# Nanobody substitutions against an AMP-binding enzyme

A lysine on a target helix, long and positively charged, meets the nanobody's CDR3 loop amid a largely nonpolar site. The target is an AMP-binding enzyme from Enterobacterales, possibly a single domain of it. All structures and effects on binding described here are computed, not measured.

Target sequence: MQIAKIYSLELENILSTYRGVREVAVIPTPSPVYGEEPVAFIVPDGQHHLTSEEILDWLKVKIARFKLPARIIFTRALPRTHNGKVSKQQLKTRLAESIITLSTEDKK

Starting nanobody: QVQLVESGGGLVQAGGSLRLSCAASGFIFNVIMMAWYRQAPGKEREWVAAILASNGRTKYADSVKGRFTISRDNAKNTVYLQMNSLKPEDTAVYYCYVMADDNYWGQGTQVTVSA

A model of the two together, with the target as the first chain:
């Protein structure tokens, strides 16, 4: 049963204000506890060293716990459609394929 | 809006089989992955099996490998879970999940495996 819904635009707007973030896209994914949990894909501006820990610490004082990204994934570029818009479909595909591949290699 | 509806649950003896179905009440655009999760009393919801829409590649949790099979019917936008050699520890509410343009959870169907 889905308990909470993730509003990707809200989290994207907040994350885009963090020093060193050039682009961000947020994908809601299944959560064992909340129904949905966010995964954030971040493109750094290349001038600042970014870590997931620093960004999560900064977010903790700004948003409710269930909205905190379950994962932050740094990438060189976000995939785009022919119209130049970020392709969340391609990001969802990457996550789905990674989950299936990583699960075969998971130690536990 | 679009709803996922699971069916096929029920009470079954250990060693028995059940086939779960999950059908959408309407159109789901650009399906990427379909999956089954389950939640036993007092436990967190856990992943059971998944199938990729693009190539049909499947993956299973270790606890169900060799006993459960996920499959889909592309024409009907339906996903199935064939559960064989059922054990009491398979007792849970089973949820269908679809990742697409939007993401969807079903309402769940109860599976109870008696000793």
């Amino acid at each position: 049963m889905q308990i909470a819904k993730i509003y990707s635009l809200e989290l994207e707007n907040i994350l885009s204000t963090y020093r060193g973030v050039r682009e961000v896209a947020v994908i809601p994914t299944p959560s064992p506890v909340y129904g949905e949990e966010p995964v954030a894909f971040i493109v750094p501006d290349g001038q600042h060293h970014l870590t997931s820990e620093e960004i999560l610490d900064w977010l903790k004082v700004k948003i409710a716990r269930f909205k905190l990204p379950a994962r932050i994934i740094f990438t060189r570029a976000l995939p785009r459609t022919h119209n130049g818009k970020v392709s969340k479909q391609q990001l969802k595909t990457r996550l789905a394929e990674s989950i299936i591949t990583l699960s075969t290699e998971d130690k536990k | 809006q679009v709803q996922l509806v699971e069916s096929g649950g029920g009470l079954v003896q250990a060693g028995g089989s059940l086939r779960l179905s999950c059908a959408a009440s309407g159109f789901i655009f650009n399906v990427i992955m379909m999956a089954w999760y389950r939640q036993a009393p007092g436990k967190e919801r856990e992943w059971v099996a998944a199938i990729l829409a693009s190539n049909g590649r499947t993956k299973y949790a270790d606890s169900v490998k060799g006993r459960f099979t996920i499959s889909r019917d592309n024409a009907k936008n339906t996903v199935y879970l064939q559960m064989n050699s059922l054990k009491p520890e398979d007792t849970a509410v089973y949820y269908c999940y679809v990742m697409a343009d939007d993401n969807y959870w079903g309402q769940g169907t109860q599976v109870t495996v008696s000793a």

Both chains are numbered sequentially, without an antibody numbering scheme. The lysine is target K92, on a helical face that also presents Q89, A96 and I100; target P30 and P32 form an adjacent patch. Each mutant is made from the current lead, initially the starting nanobody, and its substitutions are kept only where stated.

## M33→I

The M33→I mutant's affinity is estimated to be lower than the current lead's. In CDR1, M33 rests against target A96, whereas the mutant has no reliable pose. Branched isoleucine may fit less readily than flexible methionine.

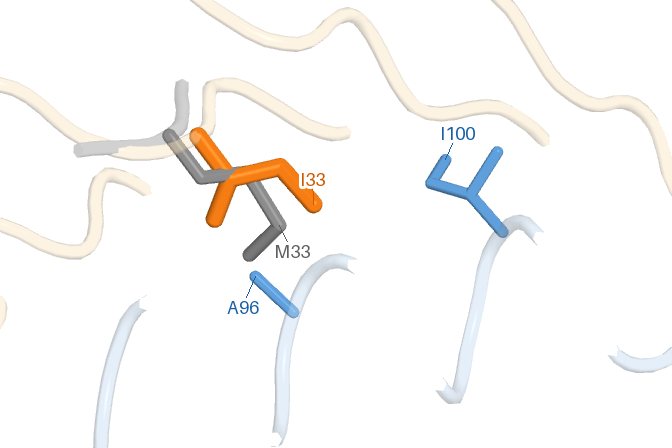
M33→I near target A96 and I100, with the old side chain gray, the new one orange and target residues blue. The close-ups each come from a single predicted structure, whose polar contacts are dashed; only those that persist from model to model count as bonds in the text.

## D101→E

With D101→E, predicted affinity will probably stay put. In CDR3, D101 hydrogen-bonds to target Q89 and, through its backbone, to K92. E101 bonds to both through its backbone, suggesting that the longer acidic side chain adds little.

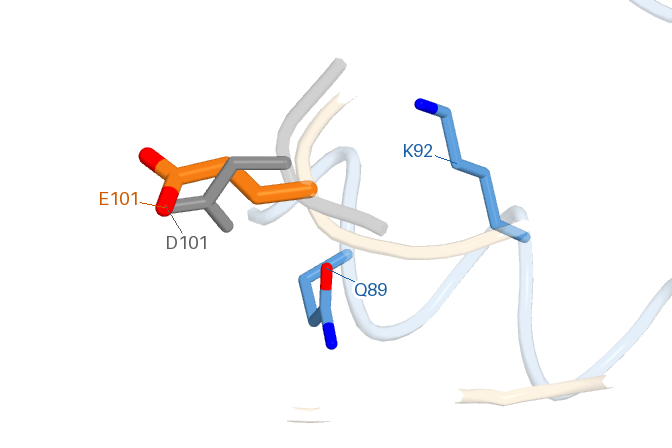
D101→E near target Q89 and K92.

## L52→H/A100→L

When L52→H/A100→L is applied, modelled binding should weaken sharply. L52 in CDR2 lies against target A96, E97 and I100, while the backbone of CDR3's A100 bonds to target K92. The mutant finds no dependable pose, and this pair alone cannot show which substitution is responsible.

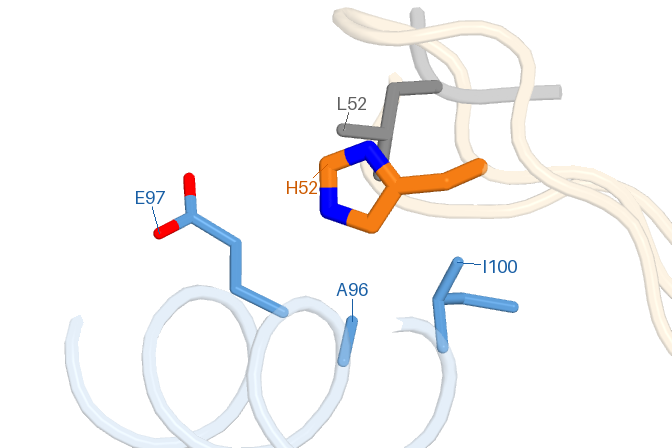
L52→H near target A96, E97 and I100.

## Y97→Q

Affinity for Y97→Q is estimated to be far higher, and this mutant becomes the current lead. At the base of CDR3, both tyrosine and glutamine touch target P30. Binder N30 and I32 gain contact with target Q89, while the I32–T93, Y37–P30 and D101–Q89 binder–target contacts disappear. The slimmer side chain may let the nanobody reseat, although the contacts do not explain so large a gain.

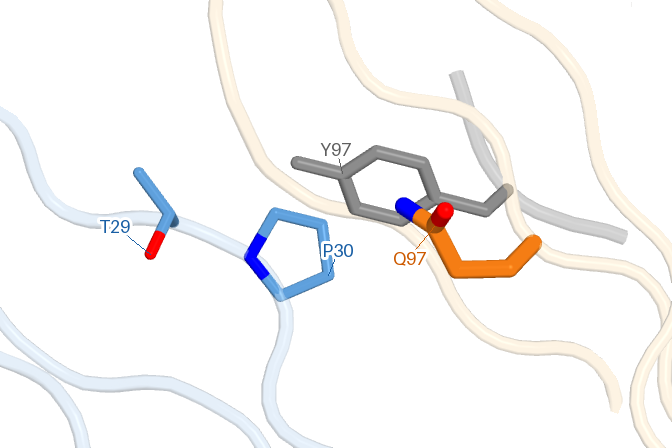
Y97→Q near target T29 and P30.

## M99→F

With M99→F, predicted affinity increases, and the substitution is carried forward. In CDR3, M99 touches target P30 and K92; F99 also reaches T29 and A96. The broad aromatic ring plausibly fills the space between the proline patch and the helix more completely.

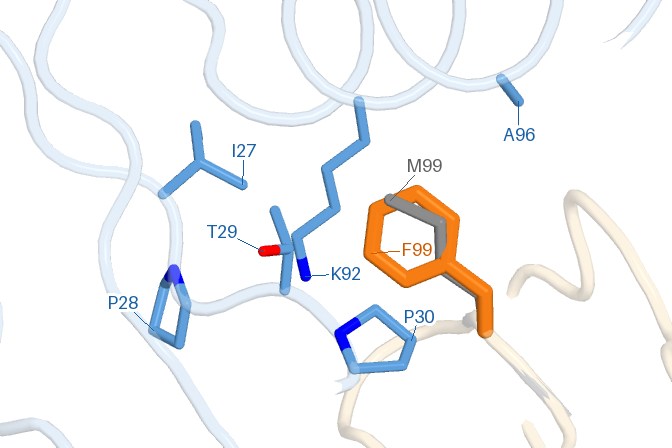
M99→F near target P30, K92 and A96.

## N30→L

When N30→L is applied, modelled binding should remain about the same. Both side chains at this CDR1 position lean on target Q89, so polarity seems to matter little here.

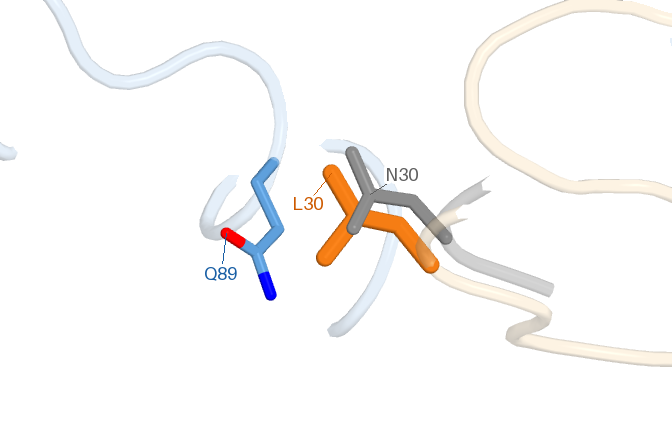
N30→L near target Q89.

## I32→P/A100→N

The I32→P/A100→N mutant's affinity is estimated to be far below the current lead's. I32 in CDR1 covers target Q89 and K92, and binder A100 bonds to K92, but the mutant has no trustworthy pose. Proline could distort CDR1, or asparagine could disturb CDR3.

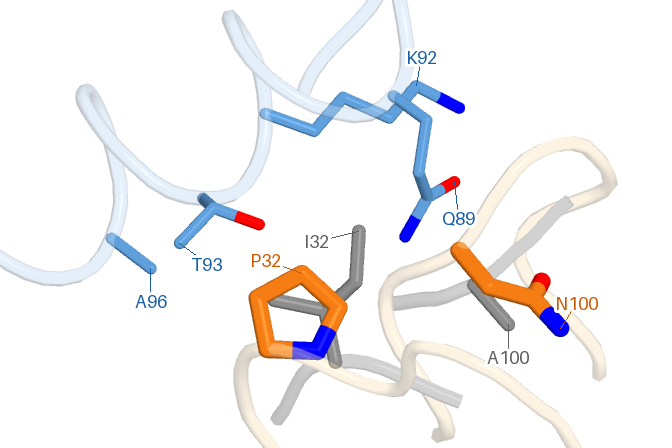
I32→P/A100→N near target Q89, K92, T93 and A96.

## T58→S/K59→H

With T58→S/K59→H in CDR2, predicted affinity rises, giving a new current lead. T58 grazes target I100, whereas S58 makes no lasting contact. H59 keeps lysine's packing against I100 but loses its hydrogen bonds to the target backbone at I99 and L102. Binder M33 now reaches target I99, and framework W47 meets target S103 and T104. A closer fit along the helix may outweigh the lost bonds, but neither substitution can be credited alone.

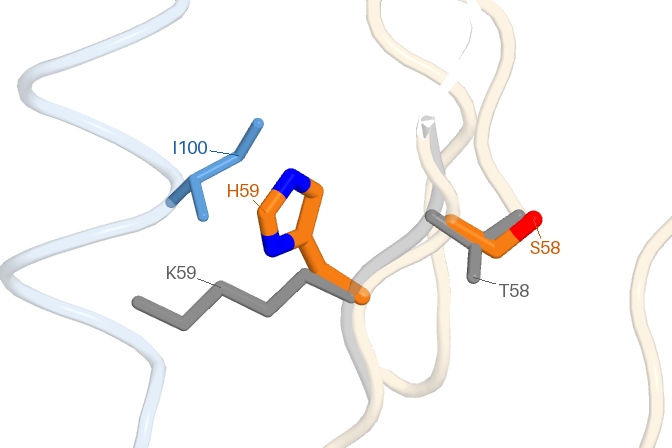
T58→S/K59→H near target I100, with the old binder laid onto the new pose.

## D102→E/Y104→D

When D102→E/Y104→D is applied in CDR3, modelled binding should weaken. D102 lies near the like-charged target E36, while E102 only brushes target K5. Y104's faint contact with target M1 vanishes with aspartate. These marginal contacts do not explain the decline.

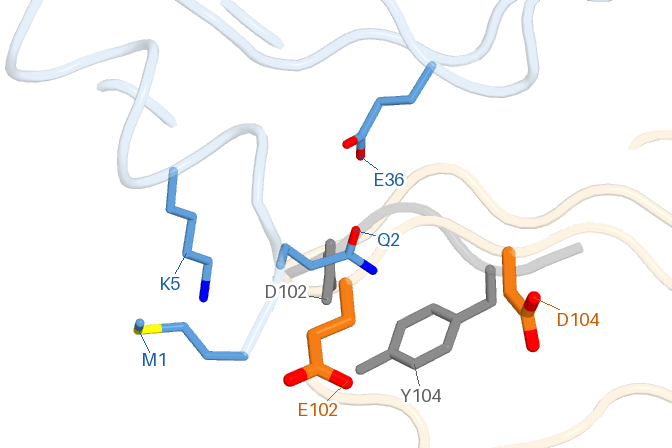
D102→E/Y104→D near target M1, Q2, K5 and E36.

## A100→V

Affinity for A100→V is estimated to be far lower than the current lead's, and no convincing pose emerges. Binder A100 engages target K92 through its backbone, so the larger side chain may upset the CDR3 shape that presents this hydrogen bond.

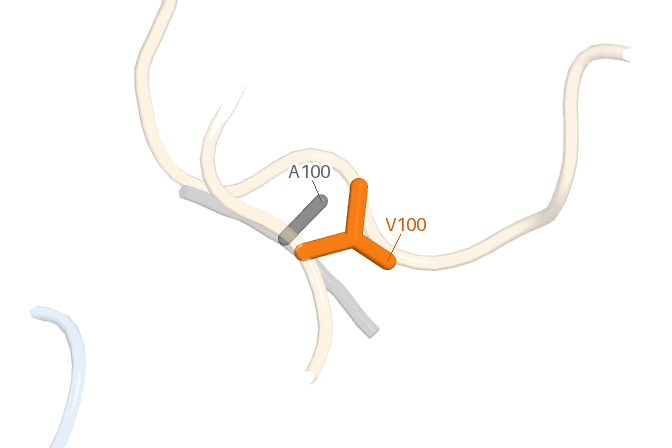
A100→V, with no target residue close enough to be drawn.

## I32→V/F99→N

With I32→V/F99→N, predicted affinity falls steeply. In CDR1, V32 keeps target K92 and T93 but loses Q89. In CDR3, N99 retains target P30 but releases K92 and A96. Both side chains shrink, and the lost nonpolar coverage probably matters, though their shares cannot be separated.

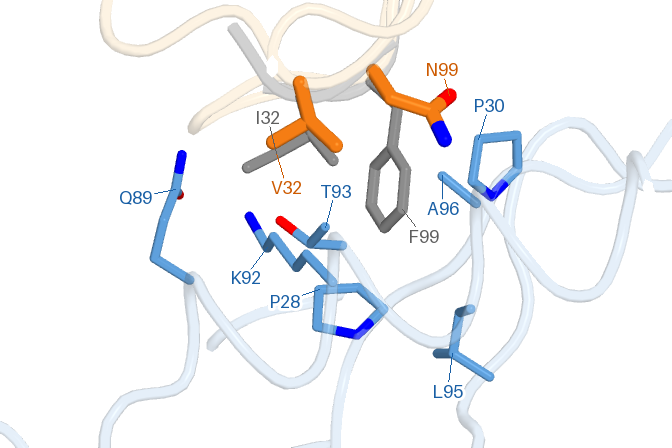
I32→V/F99→N near target P30, Q89, K92 and A96.

## A100→L

When A100→L is applied alone, modelled binding should weaken greatly. The pose that bonds binder A100 to target K92 gives way to no reliable arrangement. As with valine, added bulk seems poorly tolerated, and this substitution could suffice to explain the L52→H/A100→L result.

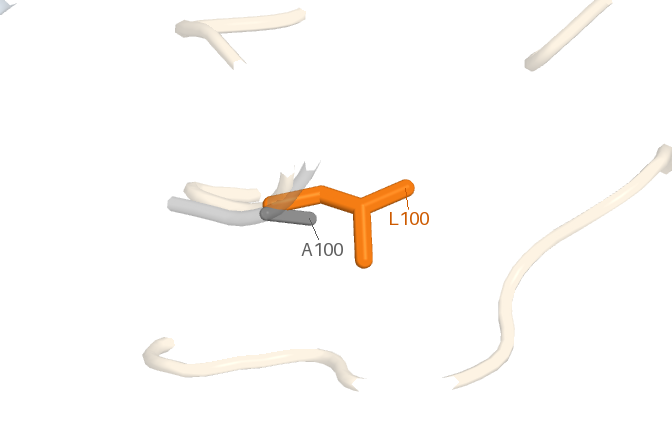
A100→L, with no target residue close enough to be drawn.

## I32→W/A50→I

The I32→W/A50→I mutant's affinity is estimated to be much lower than the current lead's. Binder I32 sits against target Q89, K92 and T93, and A50 in CDR2 skims target I100. The mutant's placement is uncertain, perhaps because either enlargement crowds the helix.

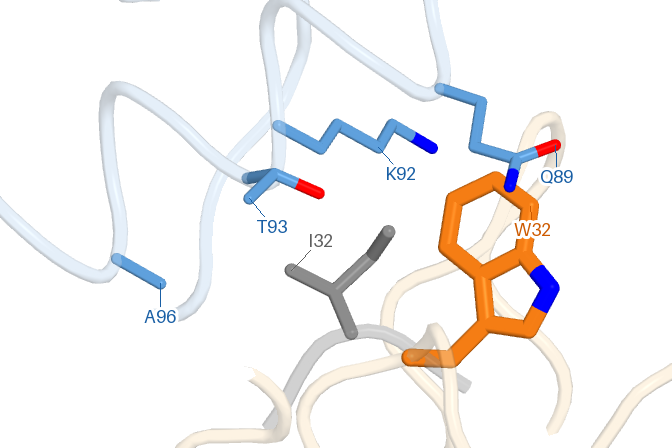
I32→W near target Q89, K92, T93 and A96.

## L52→I

With L52→I, predicted affinity hardly moves. Both isomers pack against target I100 from CDR2, suggesting that either nonpolar shape serves.

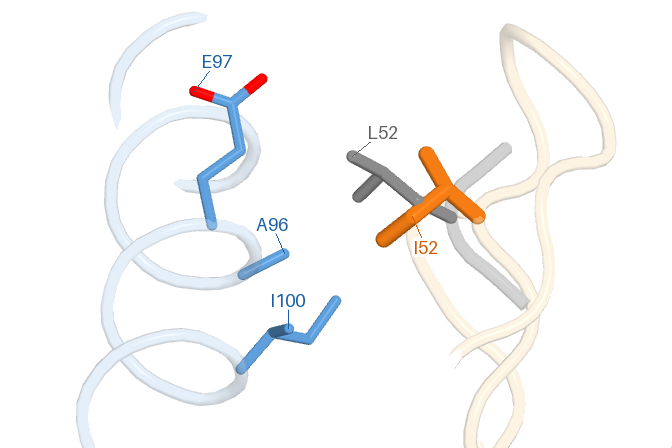
L52→I near target A96, E97 and I100.

## I32→D/S54→R

When I32→D/S54→R is applied, modelled binding should weaken drastically. Binder I32 covers target Q89, K92 and T93, and S54 in CDR2 lightly touches T93 and E97. The mutant lacks a dependable pose despite the opposite charges available at target K92 and E97. Burying aspartate may be costly, but arginine could also contribute.

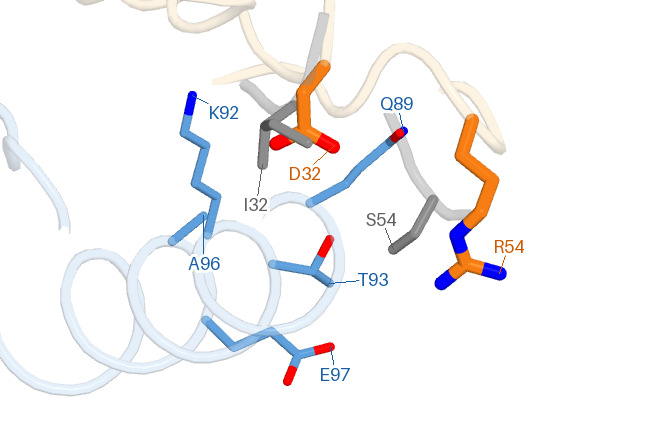
I32→D/S54→R near target K92, T93 and E97, with the mutant laid onto the earlier design's pose.

## M33→F/S54→D

Affinity for M33→F/S54→D is estimated to be far lower. F33 keeps methionine's contacts with target A96, I99 and I100, while D54 loses serine's light touch on T93 and E97. Binder I32 releases target Q89, and binder F99 releases A96. The rigid ring may displace its neighbours, or target E97 may repel the aspartate.

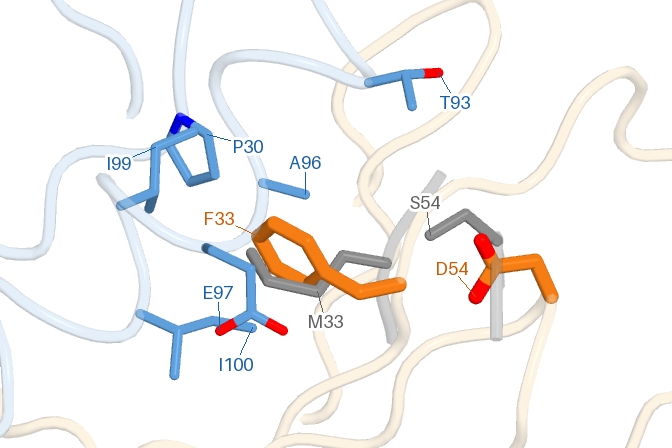
M33→F/S54→D near target A96, E97, I99 and I100.

## I32→T

With I32→T, predicted affinity stays roughly level. In CDR1, threonine loses target T93, keeps K92 and replaces packing against Q89 with a hydrogen bond. That bond may compensate for the smaller nonpolar surface.

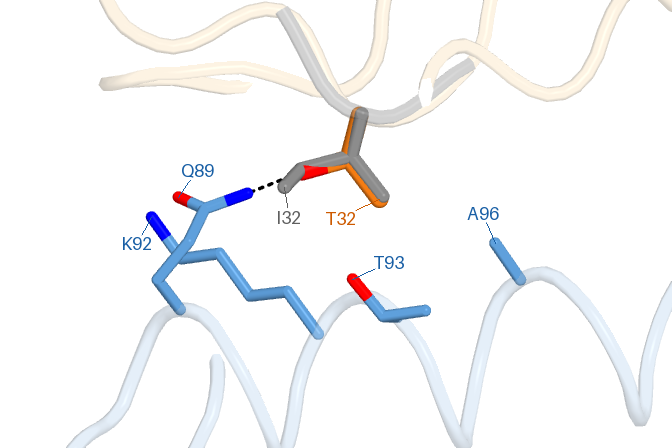
I32→T near target Q89, K92 and T93.

## S54→G

When S54→G is applied, modelled binding should persist essentially unchanged. Glycine gives up the slight CDR2 contact with target T93 and E97, implying that the serine side chain contributes little.

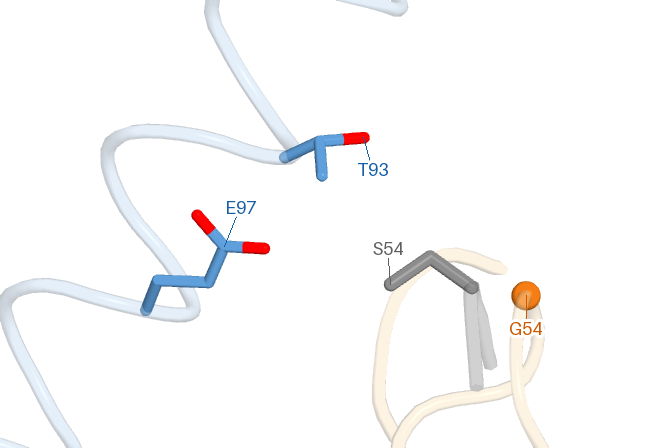
S54→G near target T93 and E97.

## What the target favors

The best design overall carries T58→S/K59→H/Y97→Q/M99→F. It has a confidently modelled interface and is predicted to bind far better than the starting nanobody.

Final nanobody: QVQLVESGGGLVQAGGSLRLSCAASGFIFNVIMMAWYRQAPGKEREWVAAILASNGRSHYADSVKGRFTISRDNAKNTVYLQMNSLKPEDTAVYYCQVFADDNYWGQGTQVTVSA

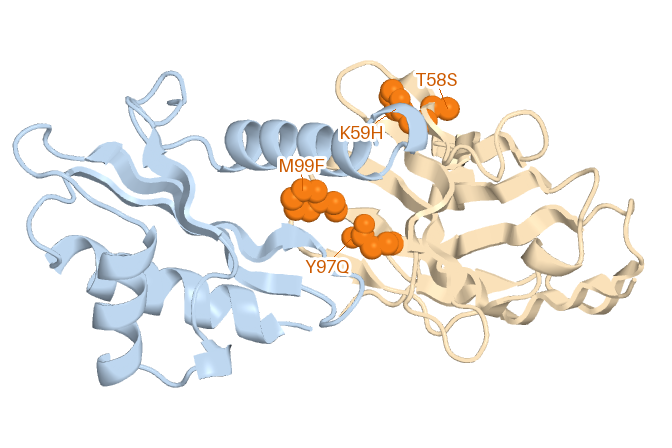
The final complex, with the target pale blue, the binder pale orange and side chains that differ from the start as orange spheres.

Around target P30 and K92, the predictions favor glutamine over tyrosine at binder position 97, an aromatic ring at 99, and a small alanine at 100, whose backbone bonds to K92. Binder N103 and W105 add hydrogen bonds to the target backbone at P28 and G35, and framework Y37 and R45 cover target P32.

Along the target helix, they favor isoleucine or threonine at binder position 32, methionine at 33, leucine or isoleucine at 52, and the S58/H59 pair, with H59 against target I100. Binder positions 30, 54 and 101 tolerate leucine, glycine and glutamate, respectively, without predicted gain.

The predictions argue most clearly against enlarging binder A100, and also against isoleucine at 33. Proline, tryptophan or aspartate at 32, phenylalanine at 33, charge at 54 and asparagine at 99 warrant caution, although each appears only alongside another substitution.